# Tuning a nanobody against a FimD/PapC C-terminal domain

The target is a FimD/PapC C-terminal domain-containing protein from an unclassified Lysobacter, and the sequence here may be a single domain of it. The site consists mostly of beta strands, with a few loop residues, and mixes hydrophobic, aromatic and charged side chains.

Target: MRFSIQKIRAAVLILHDAAGQALPVGTRVHGPGGTDAVVGYDGEVYLESLQDHNDLRIDTPAGACRVRFDYPAHAQGIARIGPLSCAAQVSP

Starting nanobody: QVQLQESGGGLVQAGGSLRLSCAVSGSILRILQTGWYRQAPGKQREFVASISLTGRTHYRDSVKGRFTISRDNAKNTVYLQMNSLKPEDTAVYYCNAIVLDSGRRRIEDLYWGQGTQVTVSS

Residues are numbered sequentially along each chain, not by an antibody scheme. Every mutation is in the nanobody, and each mutant is built from and compared with the working design, the best so far. All structures and outcomes are computed predictions rather than laboratory measurements.

## R30S, R106G and L110V

Problem: Binder R30 hydrogen-bonds to target Y46, R106 forms a salt bridge with target E48, and L110 rests on target V25. What happens when all three shrink?

Solution: The mutant is expected to be a weaker binder. S30 has no lasting partner, G106 makes a backbone bond with target D36, and V110 meets target V38. These contacts apparently fail to repay those lost.

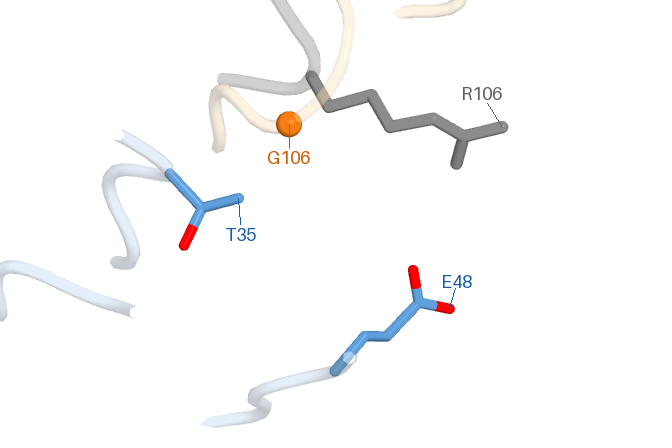
R106G with target T35 and E48; the old side chain is gray, the new orange and target residues blue. Here and below, any dashes link polar atoms that lie close in one sampled model; a bond that most other predictions lack is treated as absent in the text.

## L32V, R56Y and E108W

Problem: Binder L32 lies against target Y46, and R56 against the like-charged target R80. E108 grips the target strand from D36 to V38. How do valine, tyrosine and tryptophan fare in their places?

Solution: They bring a large predicted loss. V32 keeps its partner, Y56 grazes target E44, and W108 reaches target Y46 but loses the hydrogen bond to target V38. The nanobody shifts, perhaps to accommodate the rings, and binder R106 loses its salt bridge.

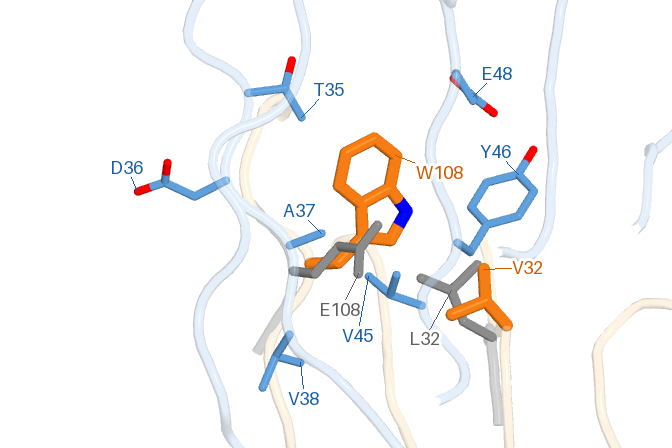
E108W and L32V with target D36, A37, V38 and Y46.

## L110R

Problem: In CDR3, L110 contacts target V25. What does arginine do here?

Solution: A much weaker binder is expected, and no reliable binding arrangement emerges. A charge is probably costly beside the target's valines.

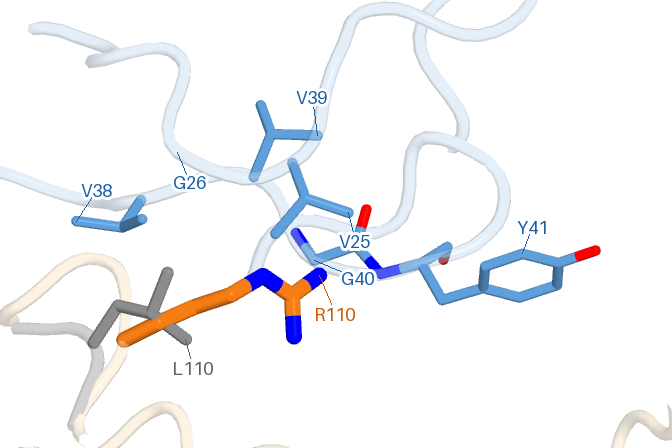
L110R with target V25, V38 and V39.

## S50I, S52K and D109W

Problem: Binder S50 sits against target Y41, S52 skims target E44, and D109 skims target R28 and V38. What follows from enlarging all three?

Solution: The predicted loss is large, and the nanobody cannot be placed with confidence. Crowding is plausible, but no single mutation can be blamed.

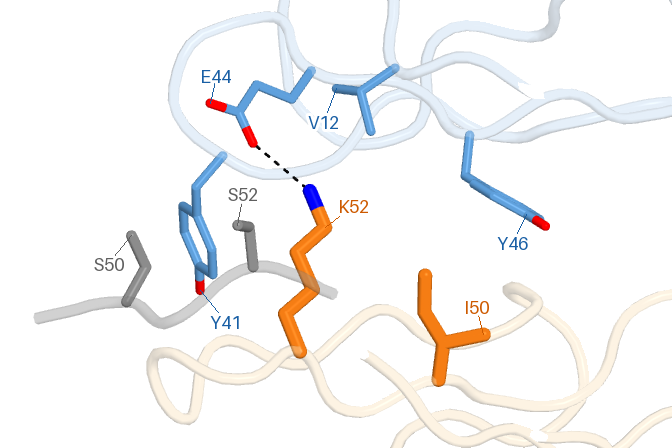
S52K and S50I with target Y41, E44 and Y46.

## L32M, S52N and I98V

Problem: Binder L32 contacts target Y46, S52 lightly meets target E44, and I98 rests on target V38. How does this trio of mutations compare?

Solution: It is expected to be a far weaker binder. The nanobody moves: M32 stays on target Y46, N52 bonds to target E48, and V98 only brushes target I78. Binder R30 loses its hydrogen bond, and L53 leaves target I78. Shortening I98 may remove a support.

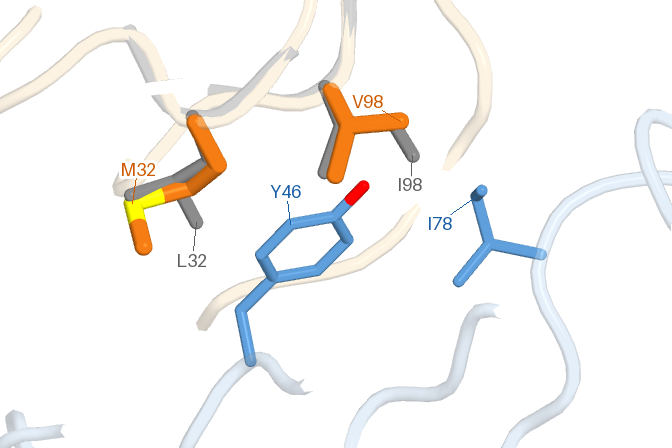
I98V and L32M with target Y46 and I78.

## L53S

Problem: L53 in CDR2 nestles against target Y46 and I78. Can serine take its place?

Solution: A large predicted loss follows, with no dependable placement. Small, polar serine presumably cannot cover this hydrophobic patch.

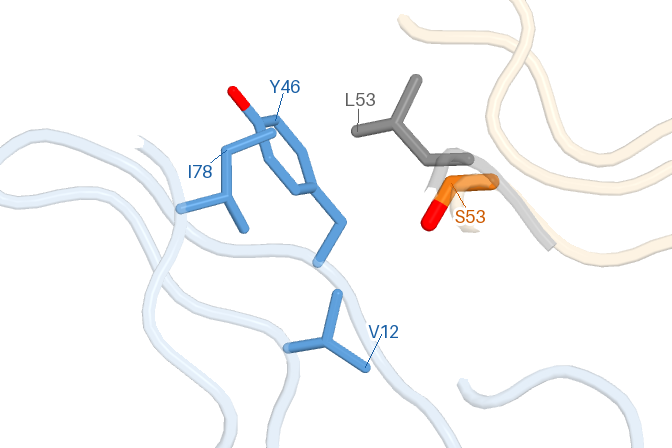
L53S with target V12, Y46 and I78.

## R56K, I98L and L110G

Problem: Binder R56, I98 and L110 touch target R80, V38 and V25, respectively. What comes of two conservative swaps and a glycine?

Solution: Predicted binding is much weaker, and the complex is uncertain. Disturbed packing over the target's valines is a possible cause.

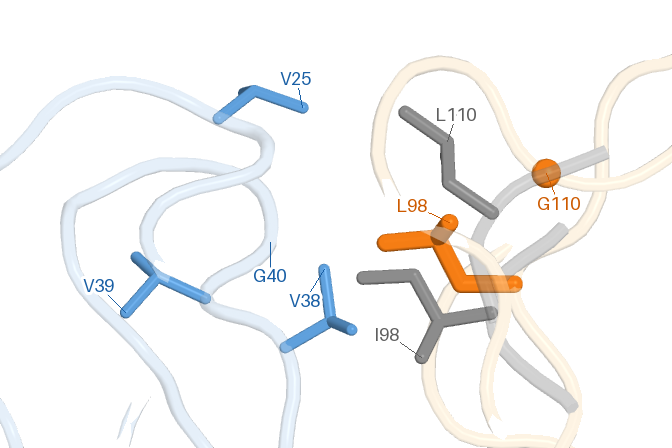
I98L and L110G with target V25 and V38.

## L53F, I107R and L110Y

Problem: Binder L53 covers target Y46 and I78, I107 lies on target D36, and L110 meets target V25. What do larger side chains offer?

Solution: Predicted binding is about the same, so the working design stays. F53 keeps both partners, while Y110 spreads over target V25, G26 and V38 and bonds to the backbone of target V39. R107 forms a salt bridge with target D36 but approaches target R28, whose repulsion may offset the added contacts.

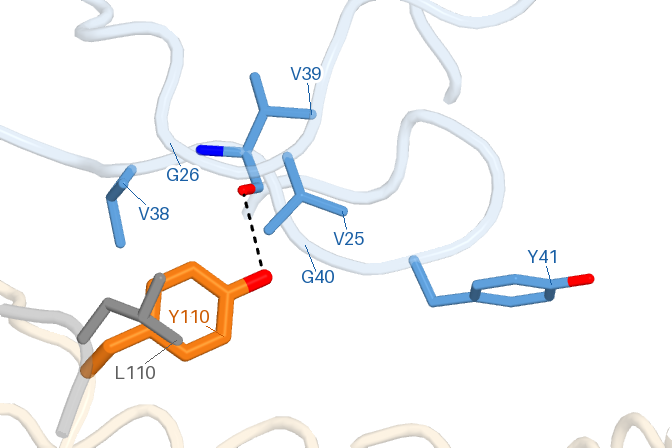
L110Y with target V25, G26, V38 and V39.

## R106N and D109H

Problem: In CDR3, R106 pairs with target E48, while D109 grazes target R28 and V38. What if both charged residues are replaced?

Solution: This is a predicted gain, and both mutations enter the working design. N106 trades the salt bridge for hydrogen bonds to the backbone of target G33, G34 and D36, and leans on target T35. H109 only skims target V38. A closer fit along the strand may explain the gain, though neither mutation is tested alone.

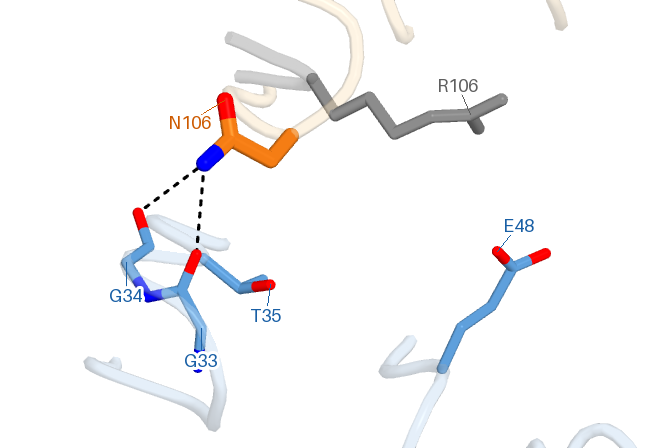
R106N with target G33, G34, T35 and E48.

## E108Y

Problem: Binder E108 bonds through its backbone to target R28 and D36, contacts target A37 and V38, and hydrogen-bonds to the latter's backbone. How does tyrosine suit this spot?

Solution: The mutant is expected to be a much weaker binder, with no trustworthy arrangement. The ring probably cannot fit where the two backbones run close together.

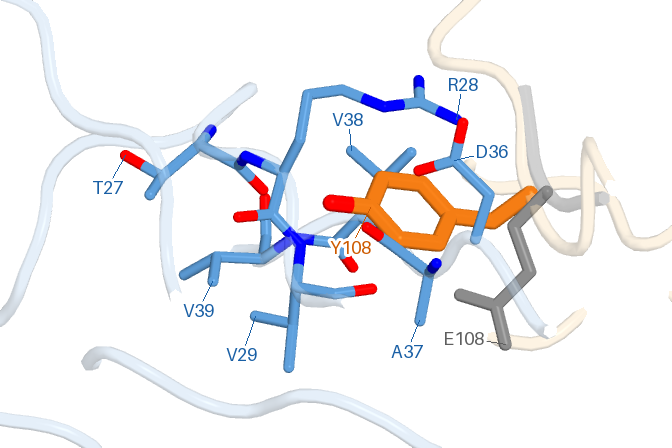
E108Y with target R28, D36, A37 and V38.

## I98L

Problem: I98, at the base of CDR3, presses on target V38. Does switching to its isomer matter?

Solution: It causes a large predicted loss and leaves the nanobody's position unresolved. Leucine is similarly hydrophobic, so shape seems to be what counts. This mutation could also account for the earlier loss with R56K and L110G.

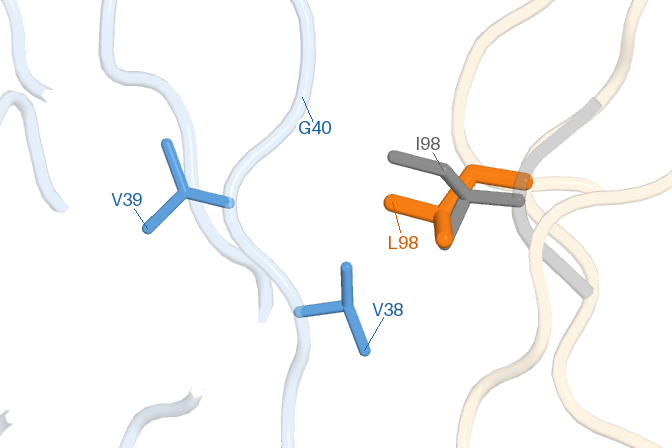
I98L with target V38, V39 and G40.

## S52N

Problem: S52 in CDR2 only just reaches target E44. What does asparagine do on its own?

Solution: A stronger binder is expected, and S52N is carried forward. N52 hydrogen-bonds to target E44, as does binder Q33. The longer amide likely spans a gap that serine cannot. Its earlier appearance in a losing mutant may reflect its companions or the different background.

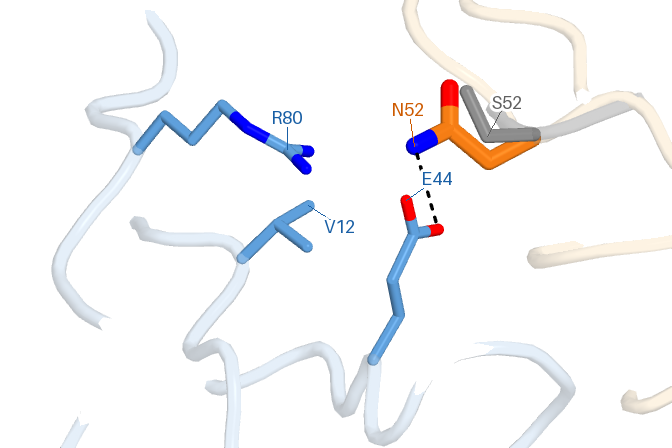
S52N with target V12, E44 and R80.

## Q33N, N106D and E108Y

Problem: Binder Q33 engages target G40, Y41 and E44. N106 follows target G33 to D36, and E108 holds target R28 and D36 to V38. What results from changing all three?

Solution: The result is a large predicted loss, without a credible complex. E108Y does similar damage alone, so little can be learned about the other two.

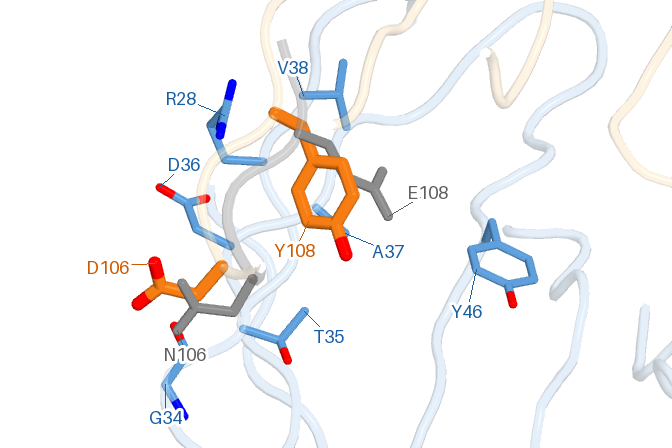
E108Y and N106D with target R28, G34, D36 and V38.

## R56G and I107L

Problem: Binder R56 lies against target R80 despite their shared charge, and I107 contacts target D36. How do glycine and leucine compare?

Solution: Binding is predicted to be far weaker, and no placement is convincing. Any relief from repulsion may be outweighed by lost packing, a looser CDR2 or the altered branching at 107.

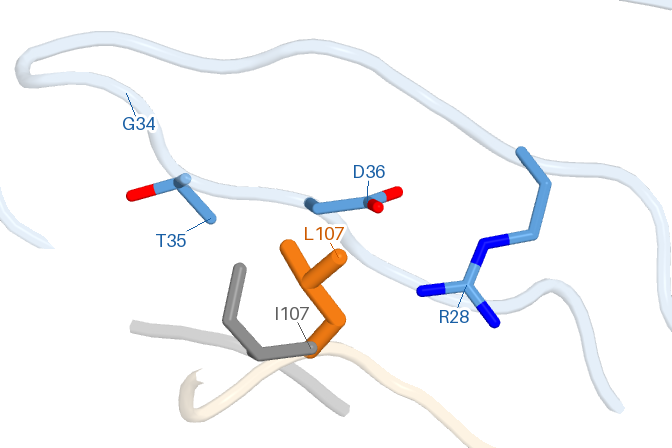
I107L with target R28, T35 and D36.

## S50G, D101L and E108Q

Problem: Binder S50 now only brushes target Y41, D101 has no regular partner, and E108 holds target R28 and D36 to V38. What happens when the serine shrinks and both acids go?

Solution: The mutant is expected to be a stronger binder and becomes the working design. Q108 keeps the strand hydrogen bonds and adds one to target Y46. G50 still brushes target Y41, and L101 remains unengaged. The backbones of binder I51 and N52 gain bonds to target Y41, although Q33 loses its bond to target E44, and N106 those to target G33 and G34. Glycine may let CDR2 settle closer, and glutamine can donate hydrogen bonds where glutamate cannot, but the credit belongs to the set.

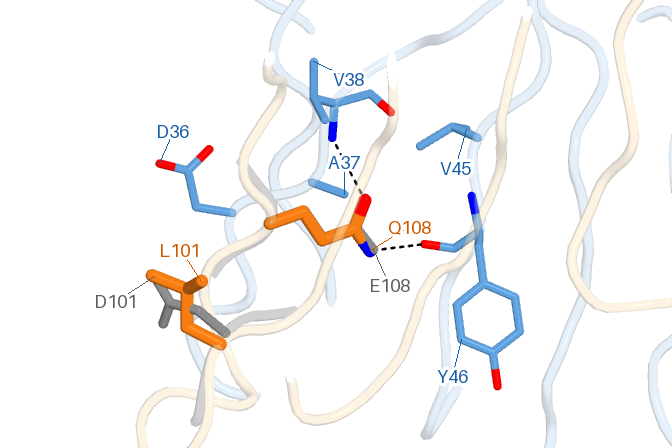
E108Q and D101L with target D36, A37, V38 and Y46.

## Q33W and L110F

Problem: Binder Q33 lies over target G40 and Y41, bonding to the latter's backbone. L110 now skims target V25, G26 and V38. What do two aromatic rings bring?

Solution: They bring a large predicted loss. W33 contacts target Y41 and F110 target V25, but the nanobody shifts. Binder I51 and N52 lose their bonds to target Y41, and H58 leaves target D42. Since a ring at 110 is tolerated in an earlier mutant, tryptophan is the likelier cause.

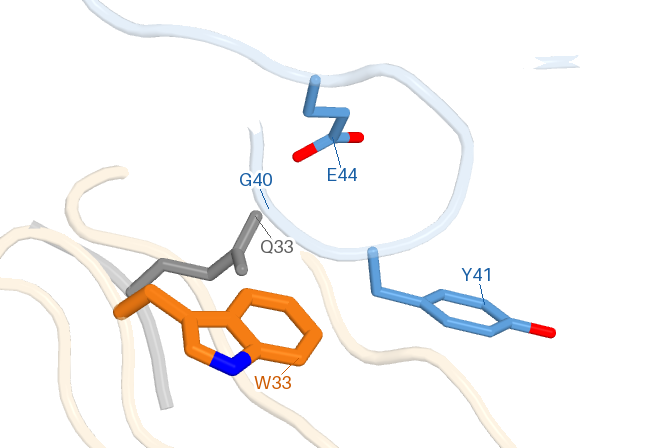
Q33W with target G40, Y41 and E44.

## T34K

Problem: T34 in CDR1 makes marginal contact with target Y41. What does lysine change?

Solution: The prediction is essentially unchanged, and the mutation is not kept. K34 is just as marginal, suggesting that this side chain contributes little.

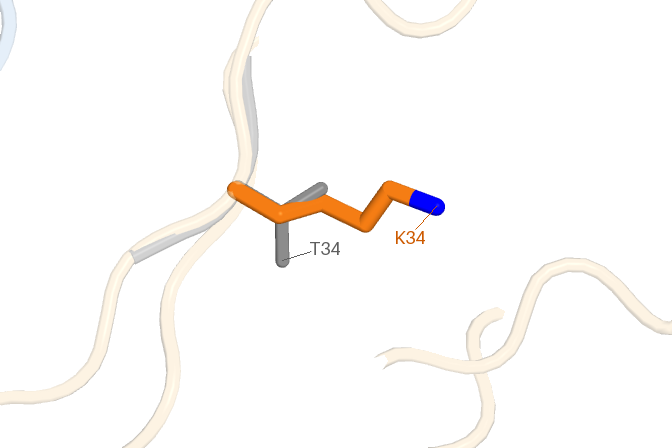
A close-up of T34K.

## L53I

Problem: Binder L53 covers target Y46 and I78. Does branching matter here?

Solution: Expected binding holds level, and leucine stays. I53 keeps both partners. Together with the serine and phenylalanine mutants, this suggests a need for hydrophobic bulk more than for one exact shape.

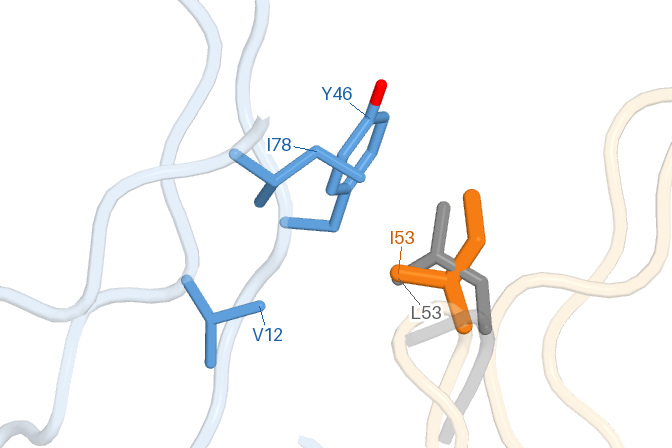
L53I with target V12, Y46 and I78.

## L32I and T34R

Problem: Binder L32 rests on target Y46, and T34 grazes target Y41. How does this CDR1 pair of mutations fare?

Solution: Neither a gain nor a loss is predicted, so the working design stands. Both contacts persist, and binder R30 gains a hydrogen bond to target Y46. The contacts do not explain why that bond brings no benefit.

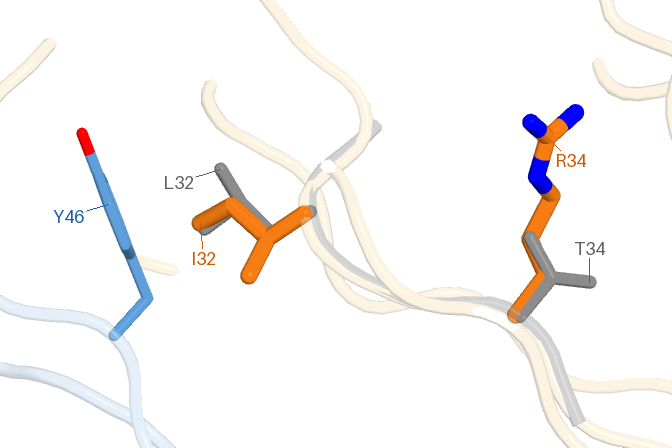
L32I and T34R with target Y46.

## What this target wants

The best design carries S50G, S52N, D101L, R106N, E108Q and D109H. It is expected to be a much stronger binder than the starting nanobody, and its interface is predicted with confidence.

Final nanobody: QVQLQESGGGLVQAGGSLRLSCAVSGSILRILQTGWYRQAPGKQREFVAGINLTGRTHYRDSVKGRFTISRDNAKNTVYLQMNSLKPEDTAVYYCNAIVLLSGRRNIQHLYWGQGTQVTVSS

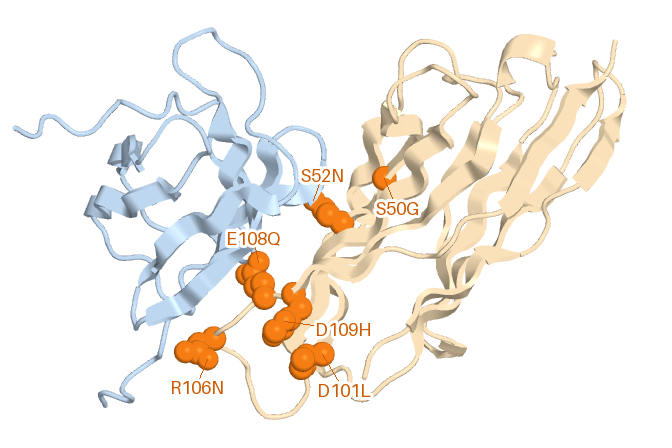
The final complex, with the target pale blue, the nanobody pale orange and side chains that differ from the start as orange spheres.

The predictions favor a CDR3 that pairs its backbone with the target strand at D36, with neutral amides at binder positions 106 and 108. They also favor a close fit around target Y41, supplied by binder Q33, F47, H58 and the CDR2 backbone, with a small residue at 50 and asparagine at 52 reaching target E44.

Hydrophobic contacts complete the core: isoleucine at 98 on target V38, an aliphatic residue at 32 on target Y46, and a sizeable nonpolar residue at 53 across target Y46 and I78. Binder R30 and R105 add salt bridges to target E48.

The predictions argue against an aromatic ring at 108, arginine at 110, serine at 53 and even leucine at 98. Less certainly, because the evidence comes from combined mutations, they also discourage replacing Q33 or R56.